Interviewer: The target is a response regulatory domain-containing protein from Pseudomonas, possibly just one domain of it: MKPRSLDIQRQILVLEDDPRQRELLTEILTEQGLNVVAVASSDDALAHMDTRGSDTKLVIADVNVPGMLDGLAFAQLAAASWPTVPFIIISGYIDQDLAILPRRAAFLPKPWGVDDLCQLVENLLPRR

The starting binder is a nanobody, numbered sequentially along its chain: QVQLQESGGGLVQPGGSLRLSCAASGDISSVYFYGWYRQAPGHQRELVAVKAKDIGPLYTESVKGRFTISRDNARKMVYLQMNSLKPEDTAVYYCNARIRDSSGGRRRVIVYWGQGTQVTVSS

In silico complex, binder last:
Amino acid sequence: MKPRSLDIQRQILVLEDDPRQRELLTEILTEQGLNVVAVASSDDALAHMDTRGSDTKLVIADVNVPGMLDGLAFAQLAAASWPTVPFIIISGYIDQDLAILPRRAAFLPKPWGVDDLCQLVENLLPRR
Amino acid sequence: QVQLQESGGGLVQPGGSLRLSCAASGDISSVYFYGWYRQAPGHQRELVAVKAKDIGPLYTESVKGRFTISRDNARKMVYLQMNSLKPEDTAVYYCNARIRDSSGGRRRVIVYWGQGTQVTVSS
């Protein structure tokens, strides 16, 4: 009998360049039973979607990340290729609520709380 | 502050070509990203093409091979060459510029938009 692995159907991509916030997001989501892949740049996020996009059930992206794209531009581009994937966009800039969100997206302003994050995840990620 | 002004839109037959221009002015030295977006009636504004500082351009799938984004730093211009135009390319096209700002100790992205230019592809 092989060990039970995390359900691949619940894979979450986290794009966050701050290692403390990346670790915190990973811990919170893992405690919810989710399989987290965390990257620090939009270039690595693009590479992940190129190889694992069909396994990715939710993307959580901080807007201000290094790389070719900011996190919102990354989400907009990725949503064109993966239209059923939901996004949570994290931003500290209040006027970001005027930004163009992907069709299946929610905005999470900084500073964010665990309860607000978990509620958005529950709302966007289908029950298994 | 960044100001963007689009031009070059118009009416064109299917299979035709247009070149959109975006004149950028103001404090543009910090711009790390120029983009073209479009919005068709009844649809959400969507990203079409991106030109980051030193990296090759990226395109949404529906325009790959037909559209080319380019930049002329001396003239402070961003272009979108649109070839093999289709009726589904009909939209208002917007130029977009983005700056990373760290003033006040907070990291953020500031987004600037032009006013848009209409492209209509009609037989």

Where do they meet?

Designer: The nanobody's CDR loops cover the target's loop from V63 to D70, while its framework rests against Q76 and L77 in the next helix and against I100. CDR3 also reaches the target's D17 and Y93. All structures and outcomes here come from computation, with no affinity measured. Each mutant is compared with the template, meaning the best design so far.

Interviewer: The binder's V111, in CDR3, has no steady contact with the target. Would V111F make the binder better?

Designer: Probably, yes. F111 packs against the target's L72, I94 and A99, although the binder's V109 loses touch with D70. The ring likely reaches a hydrophobic patch that valine is too short for. V111F joins the template.

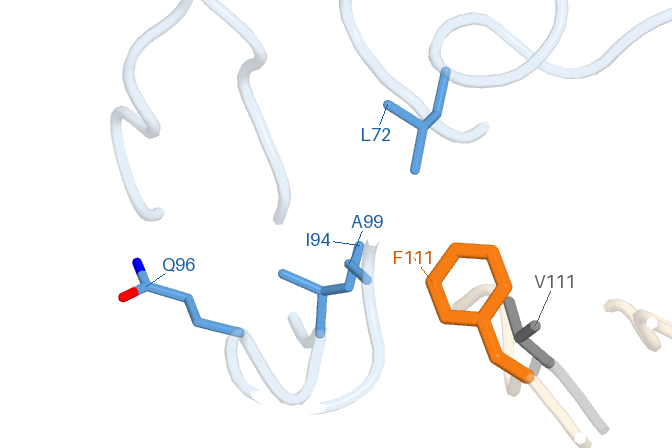
V111F beside the target's L72, I94, Q96 and A99, with the old side chain gray, the new one orange and target residues blue. Only one of the repeated predictions is pictured each time, with dashes for its possible hydrogen bonds; a bond that most other predictions lack is treated as absent in the text.

Interviewer: Y32, in CDR1, lies against the target's D70 and hydrogen-bonds to it. Verdict on Y32F?

Designer: Predicted to be detrimental, and the mutant has no reliably placed complex. Phenylalanine lacks the hydroxyl that bonds to D70, which may matter with the surrounding residues as they stand. The template keeps Y32.

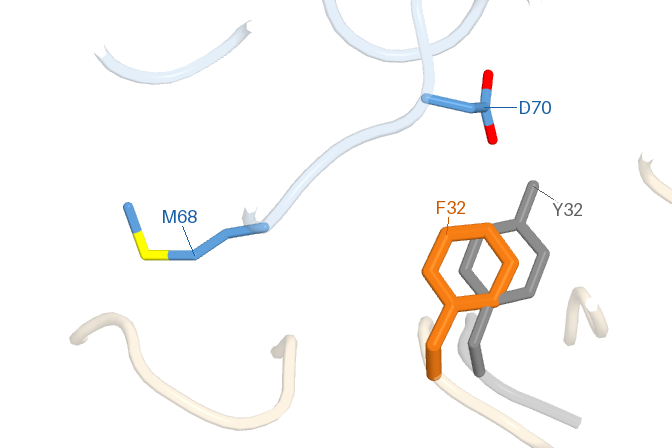
Y32F with the target's M68 and D70.

Interviewer: R98, in CDR3, rests on the target's D70, forms a salt bridge with it and hydrogen-bonds to Q76. Is the R98K mutant a poorer binder than the template?

Designer: Yes, it is predicted to be far poorer, with no trustworthy binding pose. Lysine keeps the charge but is shorter and offers fewer hydrogen-bonding directions, so this particular template may depend on arginine's geometry. R98 stays.

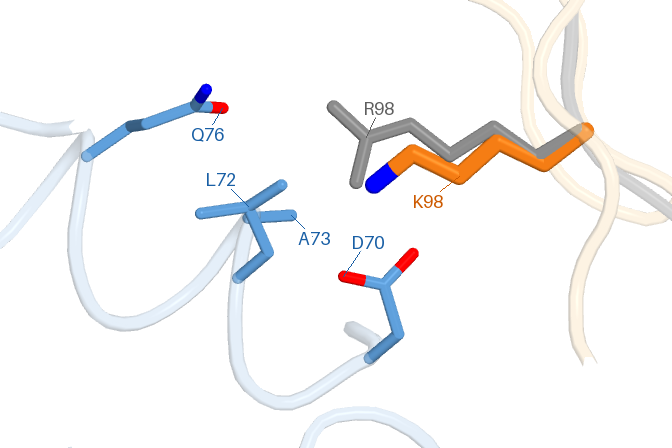
R98K laid onto the template's pose, with the target's D70, L72, A73 and Q76.

Interviewer: I55, in CDR2, sits against the target's M68. Would I55R make the binder better?

Designer: Probably, yes, and by a large margin. R55 still touches M68 and adds a salt bridge to the target's D43. Elsewhere, the binder's L47 gains contact with A73, and V50 with M68. Arginine seems to do both jobs here, its aliphatic stem covering methionine while its charged tip reaches the acid. I55R is carried forward.

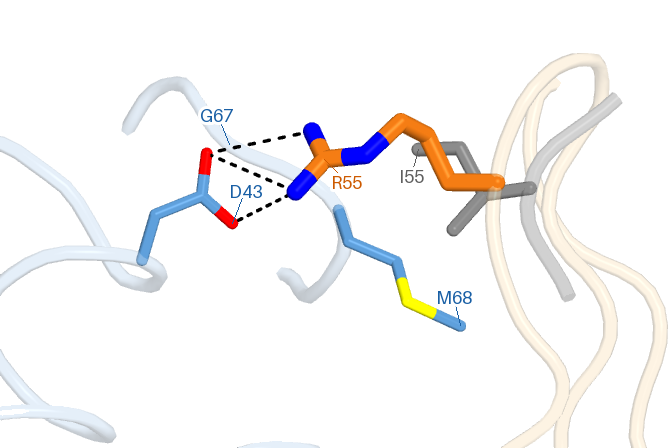
I55R with the target's D43, G67 and M68.

Interviewer: In this template, the binder's R98 still packs against D70 and forms its salt bridge. Verdict on R98F?

Designer: Strongly detrimental in the prediction, which cannot settle on how the mutant docks. A ring cannot pair with the target's carboxylate and may leave it buried without a partner. The template is unchanged.

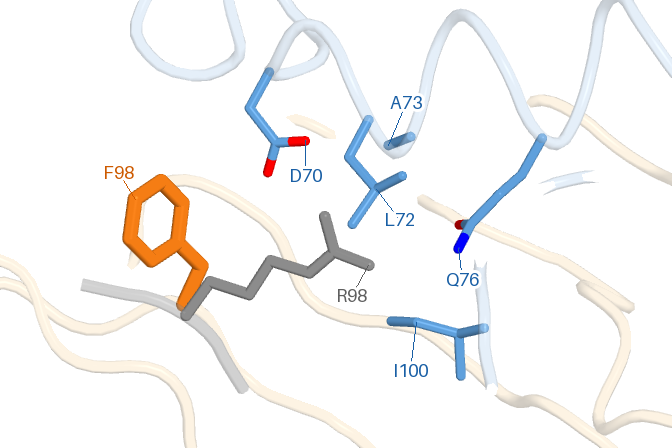
R98F laid onto the template's pose, with the target's D70, L72, A73, Q76 and I100.

Interviewer: V109, in CDR3, touches the target's V63 and N64. Is the V109L mutant a poorer binder?

Designer: No, it is predicted to be a better one. L109 keeps V63 and trades N64 for D70. The longer hydrophobic side chain probably fills the space beside this loop more snugly. V109L enters the template.

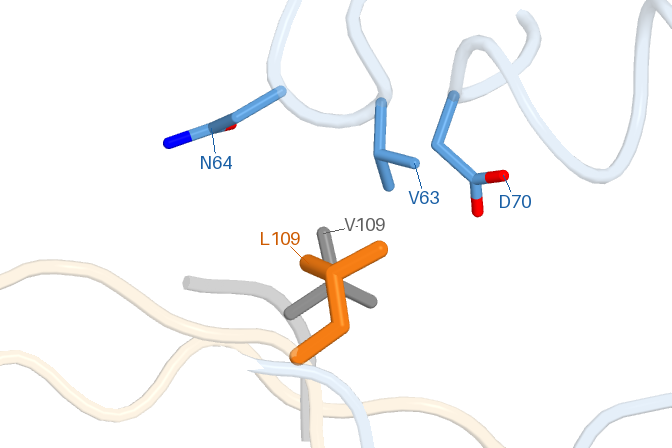
V109L with the target's V63, N64 and D70.

Interviewer: D54, in CDR2, makes no lasting contact with the target. Would D54Y make the binder better?

Designer: Probably not; it looks unchanged. Y54 finds no partner either, so the ring apparently has nothing within reach. A salt bridge appears between the binder's R107 and the target's D17, without an overall gain. D54 stays.

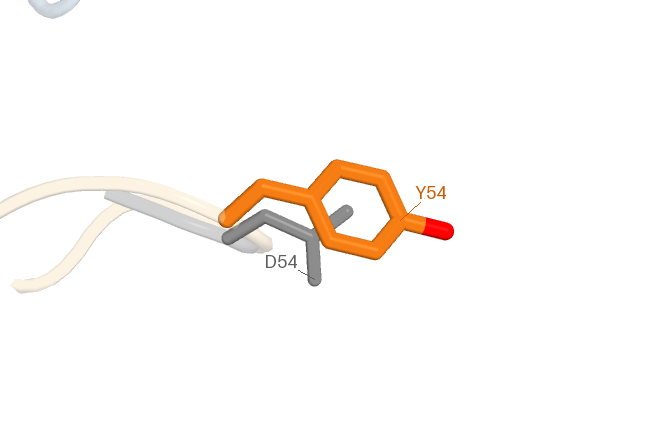
D54Y, with no target residue close enough to be drawn.

Interviewer: S102, in CDR3, also has no steady target contact. Verdict on S102Y?

Designer: Neutral, by the prediction. Y102 stays clear of the target. The binder's R107 gains bonds to D17 and N64, while R100 loses its bond to N64. Extra bulk seems to achieve little where it meets no surface, and the template keeps S102.

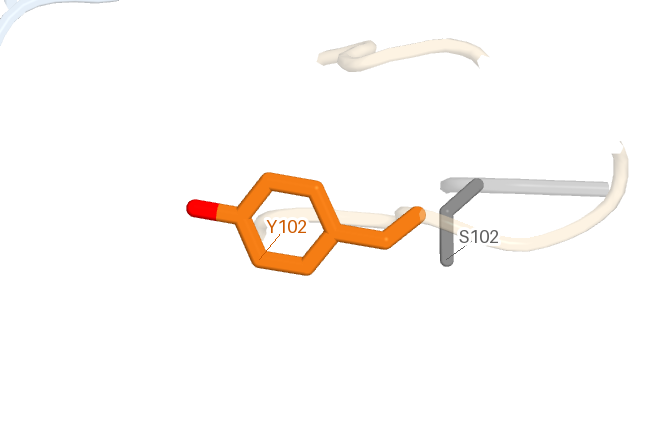
S102Y, with no target residue near enough to show.

Interviewer: Now a combination, A52L/R100Y/R106F. In CDR2, A52 touches the target's M68. In CDR3, R100 hydrogen-bonds to N64 and R106 grazes Y93. Is this mutant a poorer binder?

Designer: Yes, far poorer in the prediction. L52 contacts M68 and L69, Y100 lies on N64 and bonds to the V65 backbone, and F106 packs against Y93. The binder's L47 loses A73, but these mostly plausible contacts don't explain so large a drop. No single edit can be blamed, and none is kept.

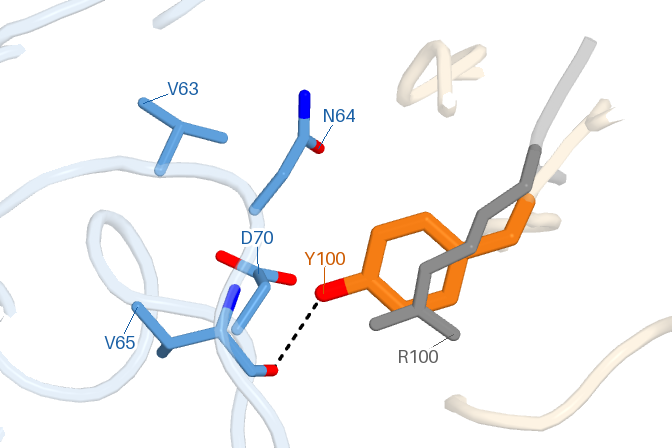
R100Y with the target's V63, N64, V65 and D70.

Interviewer: In CDR3, R106 grazes the target's Y93, R107 rests on N64, and L109 packs against V63 and D70. Would R106Y/R107Y/L109K make the binder better?

Designer: Probably not; it looks far worse. Both tyrosines only brush Y93, and K109 has no stable contact. Hydrogen bonds from the binder's Q44 to the L101 backbone and from R100 to N64 also disappear. Putting a charge where leucine packed is a plausible cost, but it cannot be separated from replacing the arginines. The template stands.

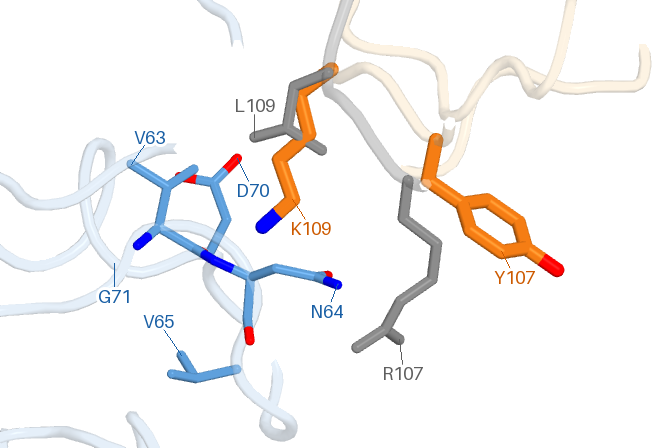
L109K and R107Y with the target's V63, N64, V65, D70 and G71.

Interviewer: R108, also in CDR3, lies against the target's Y93. Verdict on R108H?

Designer: Expected to be neutral. H108 lies against Y93 too, suggesting that this contact needs a surface to pack with more than it needs arginine's charge. Polar contacts from the binder's Q44, R100 and R107 shift with no net benefit. R108 remains.

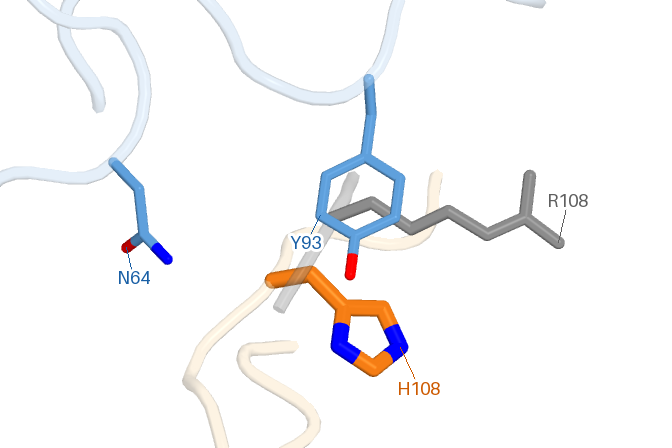
R108H with the target's N64 and Y93.

Interviewer: In CDR1, Y32 hydrogen-bonds to the target's D70 and F33 touches A73. In CDR2, G56 skims M68. Is the Y32F/F33L/G56P mutant a poorer binder?

Designer: No, the prediction makes it a better binder. F32 only brushes M68, L69 and D70, L33 packs against L69, and P56 still skims M68. The binder's R100 exchanges N64 for the backbone of G67 and L69, E61 bonds to S81, and V50 loses L69.

Leucine may fit the target's loop better, and proline may stiffen CDR2, but neither is tested alone. Since Y32F by itself looks worse in an earlier template, its effect seems to depend on context. All three edits are carried forward.

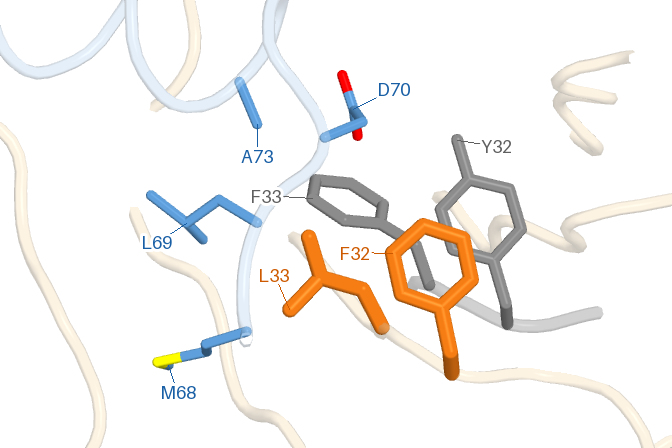
F33L and Y32F with the target's M68, L69, D70 and A73.

Interviewer: Now F32 brushes the target's M68, L69 and D70, P56 skims M68, and R106 both packs against Y93 and hydrogen-bonds to it. Would F32L/P56F/R106V make the binder better?

Designer: Probably not; it looks much worse. L32 has no steady contact, F56 hardly engages M68, and V106 touches Y93 without the hydrogen bond. The binder's E61 loses S81, and R100 loses the G67 and L69 backbone. New contacts with the target's Q76, Q96 and I100 apparently don't compensate. The cost cannot be assigned to one edit, and all are dropped.

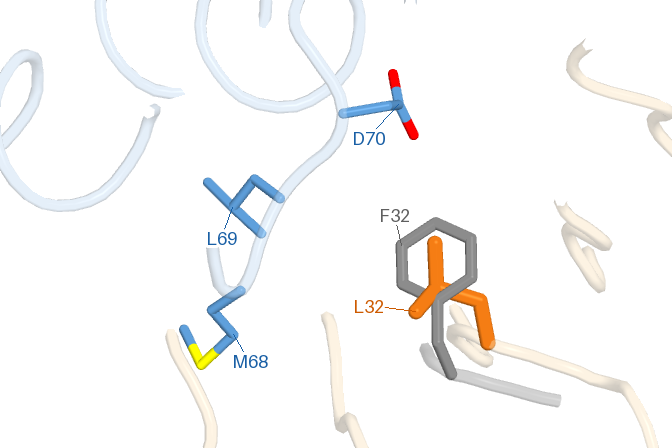
F32L with the target's M68, L69 and D70.

Interviewer: In the current template, the binder's R98 packs against D70 and A73 and forms a salt bridge with D70. Verdict on R98K here?

Designer: Predicted to be neutral. K98 keeps both the packing and the salt bridge with D70. The binder's Y37 loses Q76, while L47 gains a backbone hydrogen bond to it. The same edit looks very costly earlier, so the edits adopted since may hold the complex well enough for lysine to serve. The template retains R98.

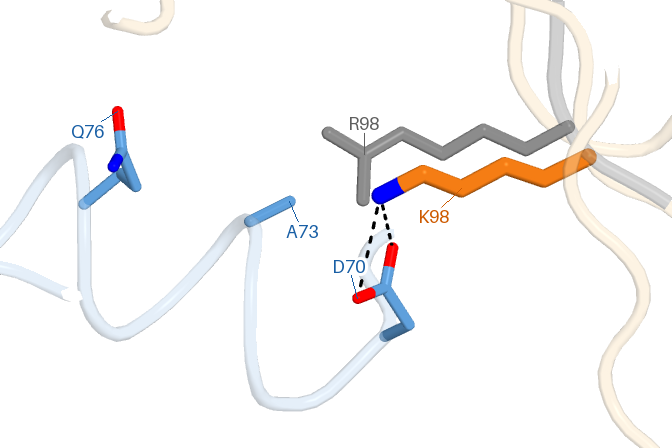
R98K with the target's D70, A73 and Q76.

Interviewer: The binder's F111 now packs against the target's L72 and D97. Is the F111A mutant a poorer binder?

Designer: Yes, it is predicted to be much poorer. A111 loses L72 and only grazes D97, and the bonds from the binder's E61 to S81 and from R100 to the L69 backbone vanish. With valine also falling short of phenylalanine, this position likely needs a large hydrophobic side chain. F111 stays.

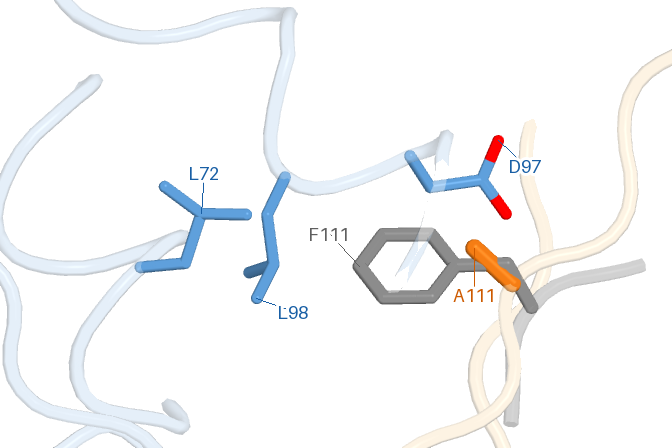
F111A with the target's L72, D97 and L98.

Interviewer: Which design comes out best overall?

Designer: The one carrying Y32F/F33L/I55R/G56P/V109L/V111F. It is predicted to be far better than the start, with a confidently modelled interface. Its sequence is: QVQLQESGGGLVQPGGSLRLSCAASGDISSVFLYGWYRQAPGHQRELVAVKAKDRPPLYTESVKGRFTISRDNARKMVYLQMNSLKPEDTAVYYCNARIRDSSGGRRRLIFYWGQGTQVTVSS

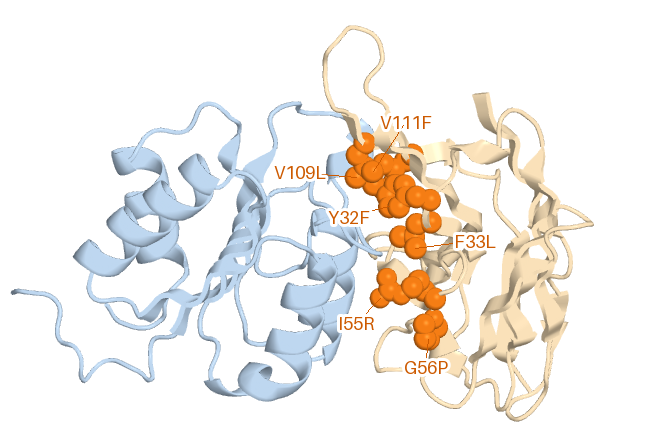
The whole final complex, with the target pale blue, the binder pale orange and side chains that differ from the start as orange spheres.

Interviewer: What does this target want from a binder?

Designer: The predictions favor hydrophobic packing flanked by positive charges that meet the target's acids. On the binder, that means a large ring at 111 against L72, leucine at 109 against V63, and arginine at 55 spanning M68 and D43. Position 98 needs a positive charge for D70, with arginine more dependable than lysine. F32, L33 and P56 are favored as a set.

In the final model, the binder's R100, R106 and R107 supply polar contacts to the V65 to L69 backbone, Y93 and D17, though none is tested alone. Its Y37, R45, L47, L58 and W113 cover the target's L69, Q76, L77 and I100.

The predictions argue against shrinking 111, putting phenylalanine at 98, or removing the hydroxyl at 32 on its own. Every combination that replaces CDR3 arginines with aromatic or hydrophobic residues fares badly, though other edits may share the blame. Tyrosine at 54 or 102, out of the target's reach, brings no predicted gain.